The target is a CAP domain-containing protein from Mycolicibacterium.

Target sequence: MFVVPAAADAAPEVAQAVSAAREGASCGPLKYNPAVEHAADIVNRSTFTFLSHTSENVPIDEPHPVAVTRDLGIDADKVMSLQGAGQDEGKAIKGLLIQGRDAIPDCSYTDFGVSHLYESASGYHLVVAVLVGK

Starting nanobody, numbered sequentially from its first residue: QVQLQESGGGLVQAGGSLRLSCAASGYTSSINVMGWYRQAPGKEREFVAAIRNNGSTFYADSVKGRFTISRDNAKNTVYLQMNSLKPEDTAVYYCAALSLLRFPTFYWGQGTQVTVSS

Structure prediction before any mutation:
């Protein structure tokens, strides 16, 4: 009997990039957290919907990451949402890492989750990392 | 790095027409979608219409068939032609844009008042 591999992470390159950027910190790695991944996906889908206009409920502003995590029952005192966009995944990730250059190594964050969406009409990759801590 | 300037609001009788303009300046090549939202007194801001850089258009159900969004790429200007206006169309109309350069950025204009009298 052989073990069937788990489904690939939705955004393995984004998660790897965030983890690598965390290596410079003295406090150890960020823990990948599926609940925080769900928060990242909500944030990313909101931007996607604004870009694509594929829903009647087009958002009127950027999602509030504190409100999203609270609604999901995530117990966090600190929440950071990092976003990137580009016409390939690498460029989107670079944007996210530039935005997060101070937050990712900040030891007050302990857990993270990521999201990647491709918007085919524009050719844009949208990536999000949500970081949480107490 | 993007500024949005609305114009064309005013007072009009029910059944009349107005044309709103939104001129974009700055890094306009990074804008992927522009549109219009509105907010009536005591109500939440709501979507009206949007146009993507590929020309695709989208409308709220309440304005379909009456409002038309269009764009003049040479002027970086988006227009909202509002026909068959009703008193319930009375609101401040805001231009909005989503720019995708390195990360998503939302831009908003200052708003222009539209008042439709009975």
């Amino acid at each position: 009997m052989f073990v069937v591999p788990a489904a690939a992470d939705a955004a393995p390159e984004v998660a790897q990039a965030v983890s690598a950027a965390r290596e410079g910190a003295s406090c150890g790695p960020l823990k990948y957290n599926p609940a925080v991944e769900h928060a990242a996906d909500i944030v990313n889908r909101s931007t996607f919907t604004f870009l694509s206009h594929t829903s009647e409920n087009v958002p009127i502003d950027e999602p509030h990451p504190v409100a999203v995590t609270r609604d999901l029952g995530i117990d966090a005192d600190k929440v950071m949402s990092l976003q990137g966009a580009g016409q390939d995944e690498g460029k989107a990730i670079k944007g996210l890492l530039i935005q997060g250059r101070d937050a990712i190594p900040d030891c007050s964050y302990t857990d993270f989750g990521v999201s990647h969406l491709y918007e085919s009409a524009s050719g844009y990759h949208l990536v999000v990392a949500v970081l949480v801590g107490k | 790095q993007v500024q949005l300037q609305e114009s064309g609001g005013g007072l009009v009788q029910a059944g009349g027409s107005l044309r709103l303009s939104c001129a974009a300046s700055g890094y306009t090549s990074s804008i992927n979608v522009m549109g219009w939202y509105r907010q009536a007194p005591g109500k939440e801001r709501e979507f009206v219409a949007a146009i993507r850089n590929n020309g695709s258009t989208f409308y709220a159900d309440s304005v379909k068939g009456r409002f038309t969004i269009s764009r003049d790429n040479a002027k970086n200007t988006v227009y909202l032609q509002m026909n068959s206006l009703k008193p319930e169309d009375t609101a401040v109309y805001y231009c909005a844009a989503l720019s995708l350069l390195r990360f998503p950025t939302f831009y908003w204009g200052q708003g222009t008042q539209v008042t439709v009298s009975s």

None of these binders has been made or tested, and every structure and outcome is a computed prediction.

## Variant 1: F58E

F58E, in CDR2, lowers predicted affinity relative to the starting design. The binder's Phe58 rests against target His53, and glutamate keeps that contact, so the differences lie elsewhere. Binder Arg52 gains a hydrogen bond to the backbone of target Ser52 but loses its salt bridge with Glu119, and binder Pro104 picks up target Gly84. The binder's Val33 also parts from target Leu51, and its Leu100 loses a backbone hydrogen bond to Tyr124.

One possible reading is that a negative charge here unsettles the neighboring contacts, on a side of the target that already carries the acidic Glu56. The starting design remains the best design so far.

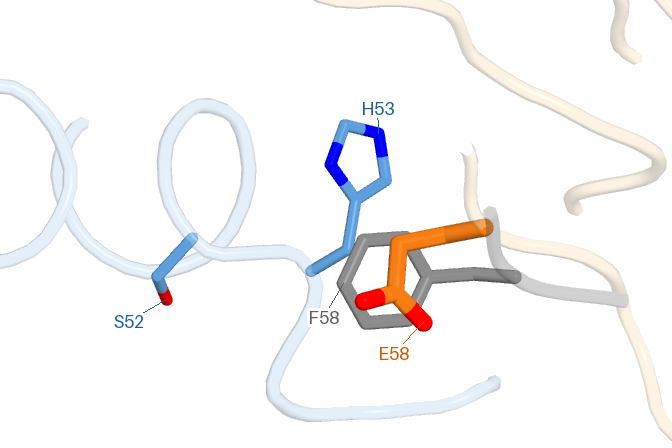
F58E beside target Ser52 and His53, with the old side chain in gray, the new one in orange and target residues in blue. These views use one predicted model apiece and draw its polar contacts as dashes; the text counts only contacts that most of the models share.

## Variant 2: A96L and P104K

With the CDR3 mutations A96L and P104K, the nanobody underperforms the starting design by a wide margin in silico. No reliable binding pose emerges, so the new side chains have no contacts to interpret. Originally, binder Ala96 only grazes target Phe50, while binder Pro104 lies against target Thr47 and Gln83.

Leucine may be too bulky for the base of the loop, or lysine may give up a bend that proline holds in place. The pair cannot separate these possibilities, and neither mutation is kept.

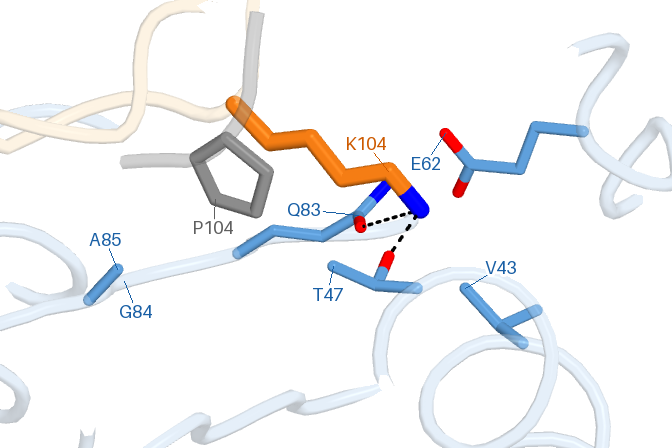
P104K, shown with target Thr47, Glu62, Gln83 and Gly84.

## Variant 3: F58N

Predicted affinity is essentially unchanged by F58N. Like phenylalanine, the binder's Asn58 sits against target His53, and it adds a hydrogen bond to that residue's backbone. Binder Pro104 again gains contact with target Gly84.

The new hydrogen bond may roughly repay the loss of the ring's surface. A small, neutral polar side chain is tolerated here, which suggests that glutamate's drawback is its charge more than its polarity. With no advantage to carry forward, Phe58 stays.

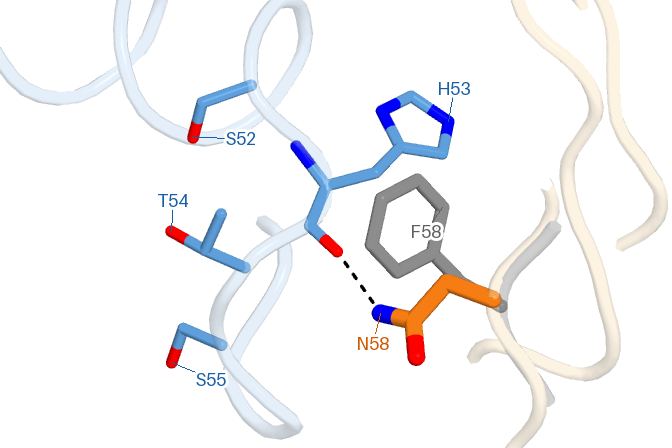
F58N next to target Ser52, His53, Thr54 and Ser55.

## Variant 4: R52Y and P104T

Combining R52Y in CDR2 with P104T in CDR3 gives much lower predicted affinity than the starting design. The complex cannot be modelled with confidence. In the starting design, binder Arg52 hydrogen-bonds to the backbone of target Leu51 and forms a salt bridge with Glu119.

Tyrosine has no positive charge to offer that glutamate, and threonine lacks the backbone constraint that binder Pro104 brings to its place beside target Thr47 and Gln83. Either loss could matter, and both mutations are dropped.

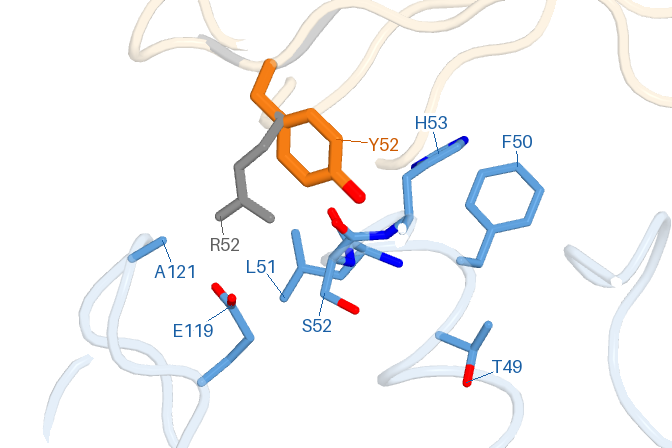
R52Y, with the variant overlaid on the earlier design's pose, near target Leu51, Ser52, Glu119 and Ala121.

## Variant 5: A50E and R52P

The CDR2 pair A50E and R52P underperforms the starting design in silico. Binder Glu50 retains alanine's contact with target His53 and adds a hydrogen bond to it. Binder Pro52, however, makes no lasting contact with the target, so arginine's links to Leu51 and Glu119 disappear. Farther away, binder Tyr37 loses target Ile60, and binder Leu100 loses its backbone hydrogen bond to Tyr124.

The bond to His53 plausibly fails to make up for the missing arginine, although the added negative charge or proline's effect on the backbone could also be responsible. The starting design stands.

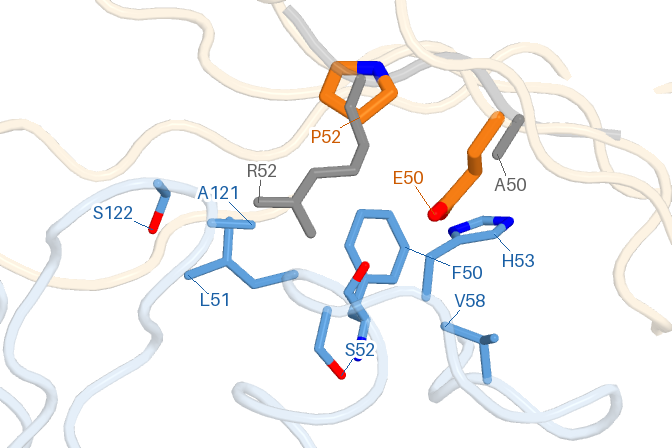
A50E and R52P, with target Leu51, Ser52, His53 and Val58.

## Variant 6: P104V and F106Y

Predicted affinity falls sharply when P104V and F106Y are made together in CDR3. The variant has no dependable pose. Before the change, binder Pro104 meets target Thr47 and Gln83, and binder Phe106 lies against target Phe50 and Glu62.

Both mutations look mild, since valine is small and nonpolar and tyrosine adds only a hydroxyl. Every variant so far that replaces Pro104 has lost its pose, which casts suspicion on that position, but each has carried a second mutation. Neither change is retained.

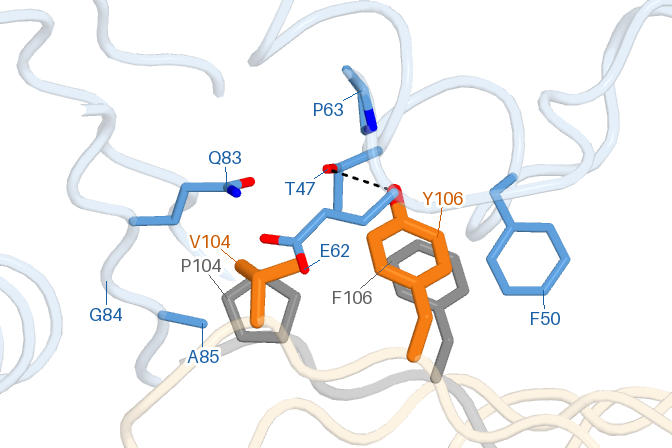
P104V and F106Y among target Thr47, Phe50, Glu62 and Gln83.

## Variant 7: L98K

L98K, in CDR3, leaves the nanobody far behind the starting design in silico. The binder's Leu98 nestles against target Phe50 and Leu51, and with lysine in its place no convincing complex is found.

These two target residues form a hydrophobic patch that binder Val33 also covers. Leucine's branched hydrocarbon suits such a surface, whereas lysine would probably have to bury its charge without a partner. Leu98 is kept.

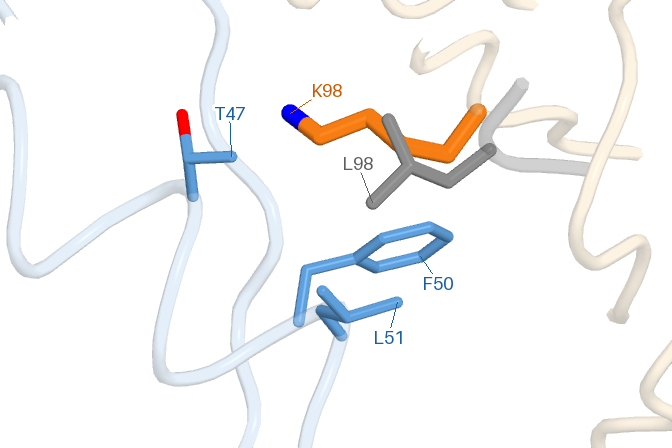
L98K facing target Thr47, Phe50 and Leu51.

## Variant 8: N32F and N54S

N32F in CDR1 and N54S in CDR2 together bring predicted affinity below that of the starting design. Binder Asn32 only brushes target Leu51, Ser122 and Tyr124, and phenylalanine makes firmer contact with Leu51 and Ser122. Binder Asn54 just reaches target Ala121, while serine holds no consistent contact.

The surrounding interface shifts too. Binder Val33 loses target Leu51, Tyr37 loses Ile60, and Leu100 loses Ala85. Binder Pro104 gains target Gly84, and binder Asp61 comes up against the similarly charged target Glu56. The new ring may displace established contacts as it makes its own, but a contribution from serine cannot be excluded. Both mutations are set aside.

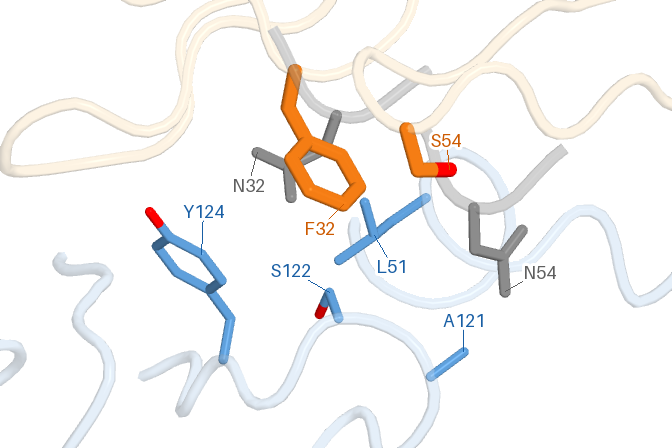
N32F and N54S, with target Leu51, Ala121, Ser122 and Tyr124.

## Variant 9: F106N

The CDR3 mutation F106N underperforms the starting design in silico. Binder Phe106 spans target Phe50 and Glu62, whereas asparagine touches only Phe50. Binder Val33 also loses target Phe50, and binder Arg102 loses target Ile98.

Asparagine seems too short to fill this space, and it forms no hydrogen bond to the target in compensation. The starting design is still the best design so far.

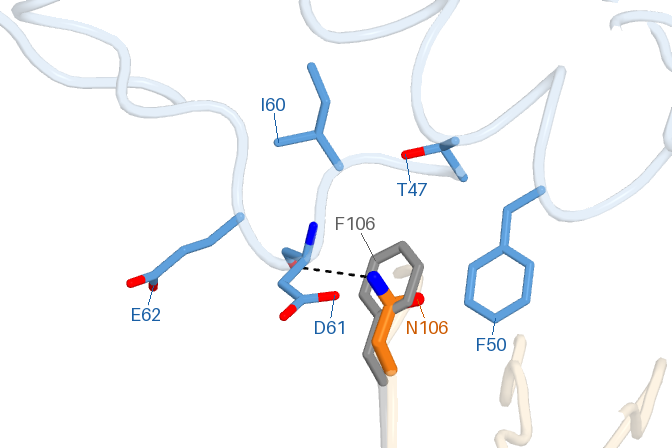
F106N alongside target Thr47, Phe50, Ile60 and Glu62.

## Variant 10: V33W

With V33W in CDR1, predicted affinity is far lower than for the starting design. The binder's Val33 fits against target Phe50, Leu51 and His53, and the tryptophan variant yields no trustworthy pose.

Both side chains are hydrophobic, so size is the likelier problem. A bulky indole where valine already meets the target could hold the two surfaces apart. Val33 stays.

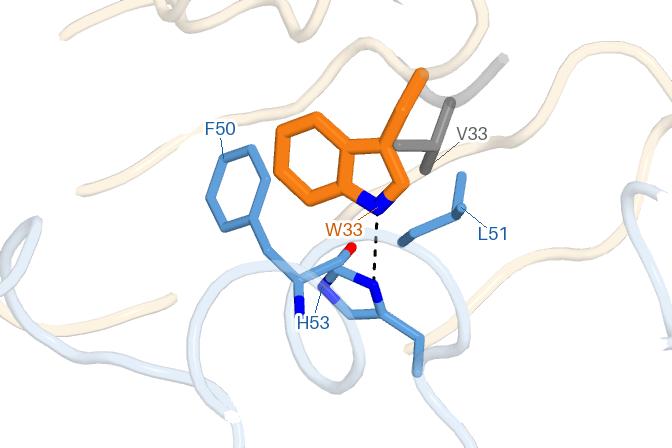
V33W at target Phe50, Leu51 and His53.

## Variant 11: F58Y

F58Y outperforms the starting design in silico. Binder Tyr58 leans on target His53 just as phenylalanine does, with no hydrogen bond to the target from its hydroxyl. The addition is nearby, where binder Arg52 now also lies against target Leu51.

The contacts explain this gain only in part. Tyrosine preserves the ring, adds polarity without charge, and may help settle CDR2 against the target. That would fit the neutral result for asparagine and the poorer one for glutamate. The F58Y variant becomes the best design so far.

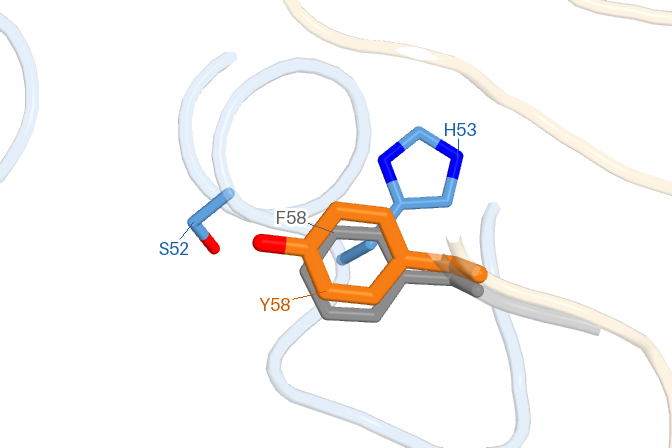
F58Y beside target Ser52 and His53.

## Variant 12: P104F

Adding P104F to the Tyr58 design lowers predicted affinity drastically. Binder Pro104 is tucked against target Thr47, Gln83 and Gly84, and phenylalanine leaves the binding pose unresolved.

This time the mutation stands alone, showing that a change at 104 can be enough to lose the modelled complex. Lysine, threonine and valine accompany similarly large drops despite their different sizes and chemistries. The simplest inference is that proline's compact ring and restricted backbone shape CDR3 for this surface. Pro104 is retained.

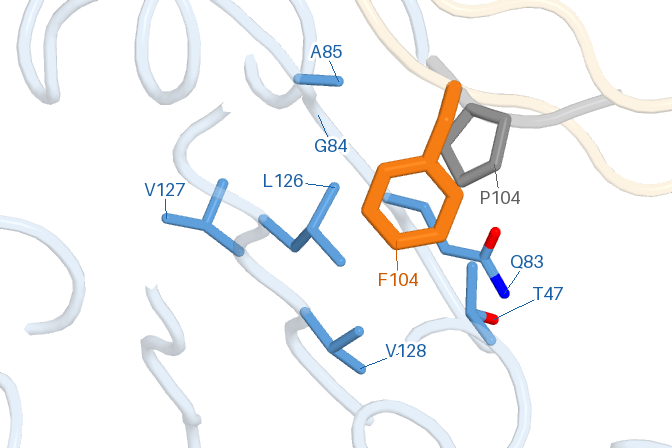
P104F near target Thr47, Gln83, Gly84 and Ala85.

## Variant 13: A96G and F103W

Predicted affinity is higher when A96G and F103W are added to CDR3 of the Tyr58 design. Binder Ala96 has only a marginal contact with target Phe50, and glycine has no persistent one. Binder Phe103 touches target Gly84, whereas tryptophan reaches Gln83 on that strand and Gly95, Ile98 and Gln99 on a helix.

The broad indole appears well suited to bridging strand and helix, with the tiny Gly95 leaving it room. This is the visible gain, but glycine could also help by easing the base of the loop, and neither mutation is tried alone. Both join Tyr58 in the best design so far.

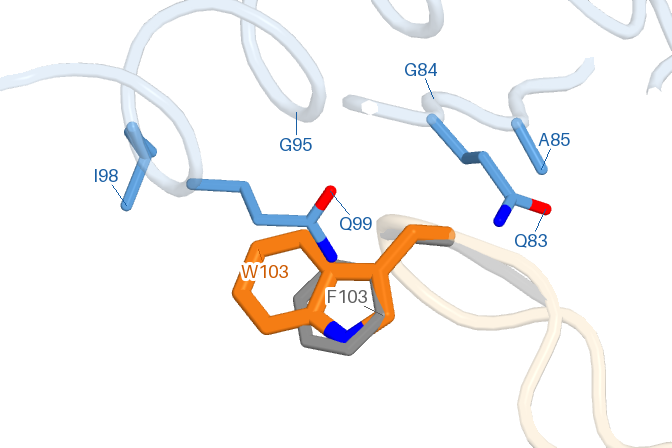
F103W with target Gln83, Gly84, Gly95, Ile98 and Gln99.

## Variant 14: F106R

F106R outperforms the best design so far in silico. In that design, binder Phe106 contacts target Thr47, Phe50 and Glu62. Arginine gives up Thr47 but keeps the other two, and it forms hydrogen bonds to target Ser46 and the backbone of Pro59 and Ile60. Binder Pro104 also regains target Gly84.

Arginine's long stem probably stands in for the ring, while its guanidinium group reaches oxygens to which phenylalanine cannot donate hydrogen bonds. Its positive charge may also suit this acidic loop, though no salt bridge is seen. Set against the shorter asparagine, it suggests that polarity helps here when the side chain has enough reach. F106R is carried forward.

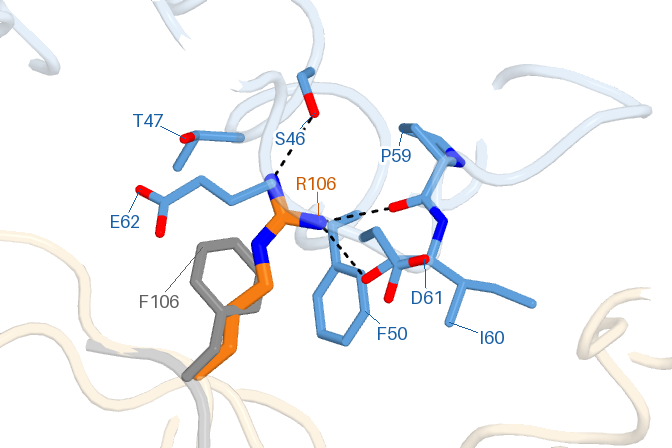
F106R among target Ser46, Phe50, Pro59, Ile60 and Glu62.

## Variant 15: L98P

Introducing L98P into the Arg106 design gives much lower predicted affinity. Binder Leu98 still covers target Phe50 and Leu51 in that design, and the proline variant cannot be placed reliably on the target.

Proline is nonpolar, but it has less reach than leucine and may distort the CDR3 backbone. Taken with lysine, it suggests that this position needs both hydrophobicity and the right shape. The mutation is not kept.

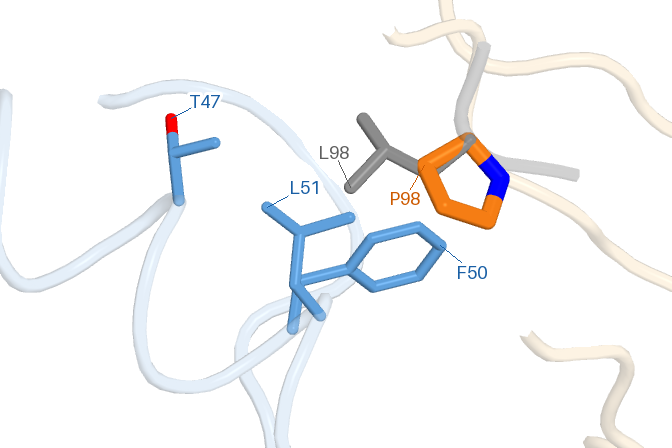
L98P opposite target Thr47, Phe50 and Leu51.

## The resulting design

The best design overall is variant 14, which carries F58Y, A96G, F103W and F106R. It far outperforms the starting nanobody in silico, and its interface is modelled with confidence.

Final sequence: QVQLQESGGGLVQAGGSLRLSCAASGYTSSINVMGWYRQAPGKEREFVAAIRNNGSTYYADSVKGRFTISRDNAKNTVYLQMNSLKPEDTAVYYCGALSLLRWPTRYWGQGTQVTVSS

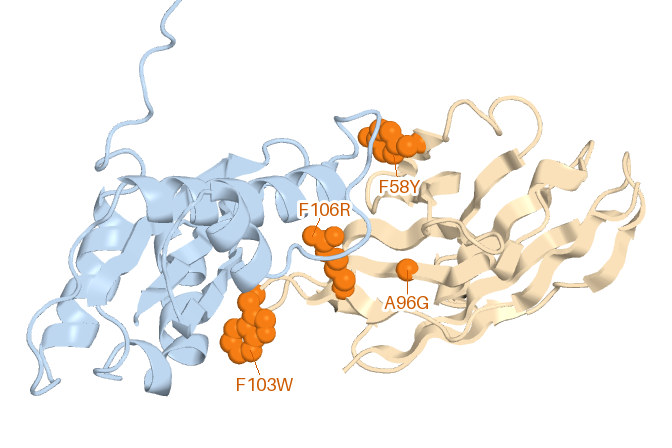
The whole final complex, with the target in pale blue, the binder in pale orange and the side chains that differ from the start as orange spheres.

## What this target wants from a binder

The predictions favor close, nonpolar coverage of target Phe50 and Leu51, supplied by a small Val33 and a branched Leu98 on the binder. Framework residues Tyr37, Arg45, Phe47 and Trp108 extend that surface across target Phe50, His53, Val58 and Ile60, though none is varied here. Beside target His53, an uncharged side chain suits binder position 58, with tyrosine doing best. Binder Arg52 appears worth keeping for its links to target Leu51 and Glu119, although it is only ever replaced alongside another mutation.

In CDR3, the favored design keeps Pro104 against target Thr47, Gln83 and Gly84, with backbone hydrogen bonds from the unvaried Leu100 and Arg102 to target Tyr124 and Ala85. It gains from Trp103, which spans the target's strand and helix, in combination with Gly96. Position 106 does best with a long hydrogen-bond donor that can lie along target Phe50 and reach Ser46 and the backbone of Pro59 and Ile60.

The predictions argue against a bulky residue at binder position 33, a charge or proline at 98, an acid at 58, a short polar side chain at 106, and replacing Pro104. They also caution that a new contact is no assurance of higher predicted affinity when established ones are lost along the way.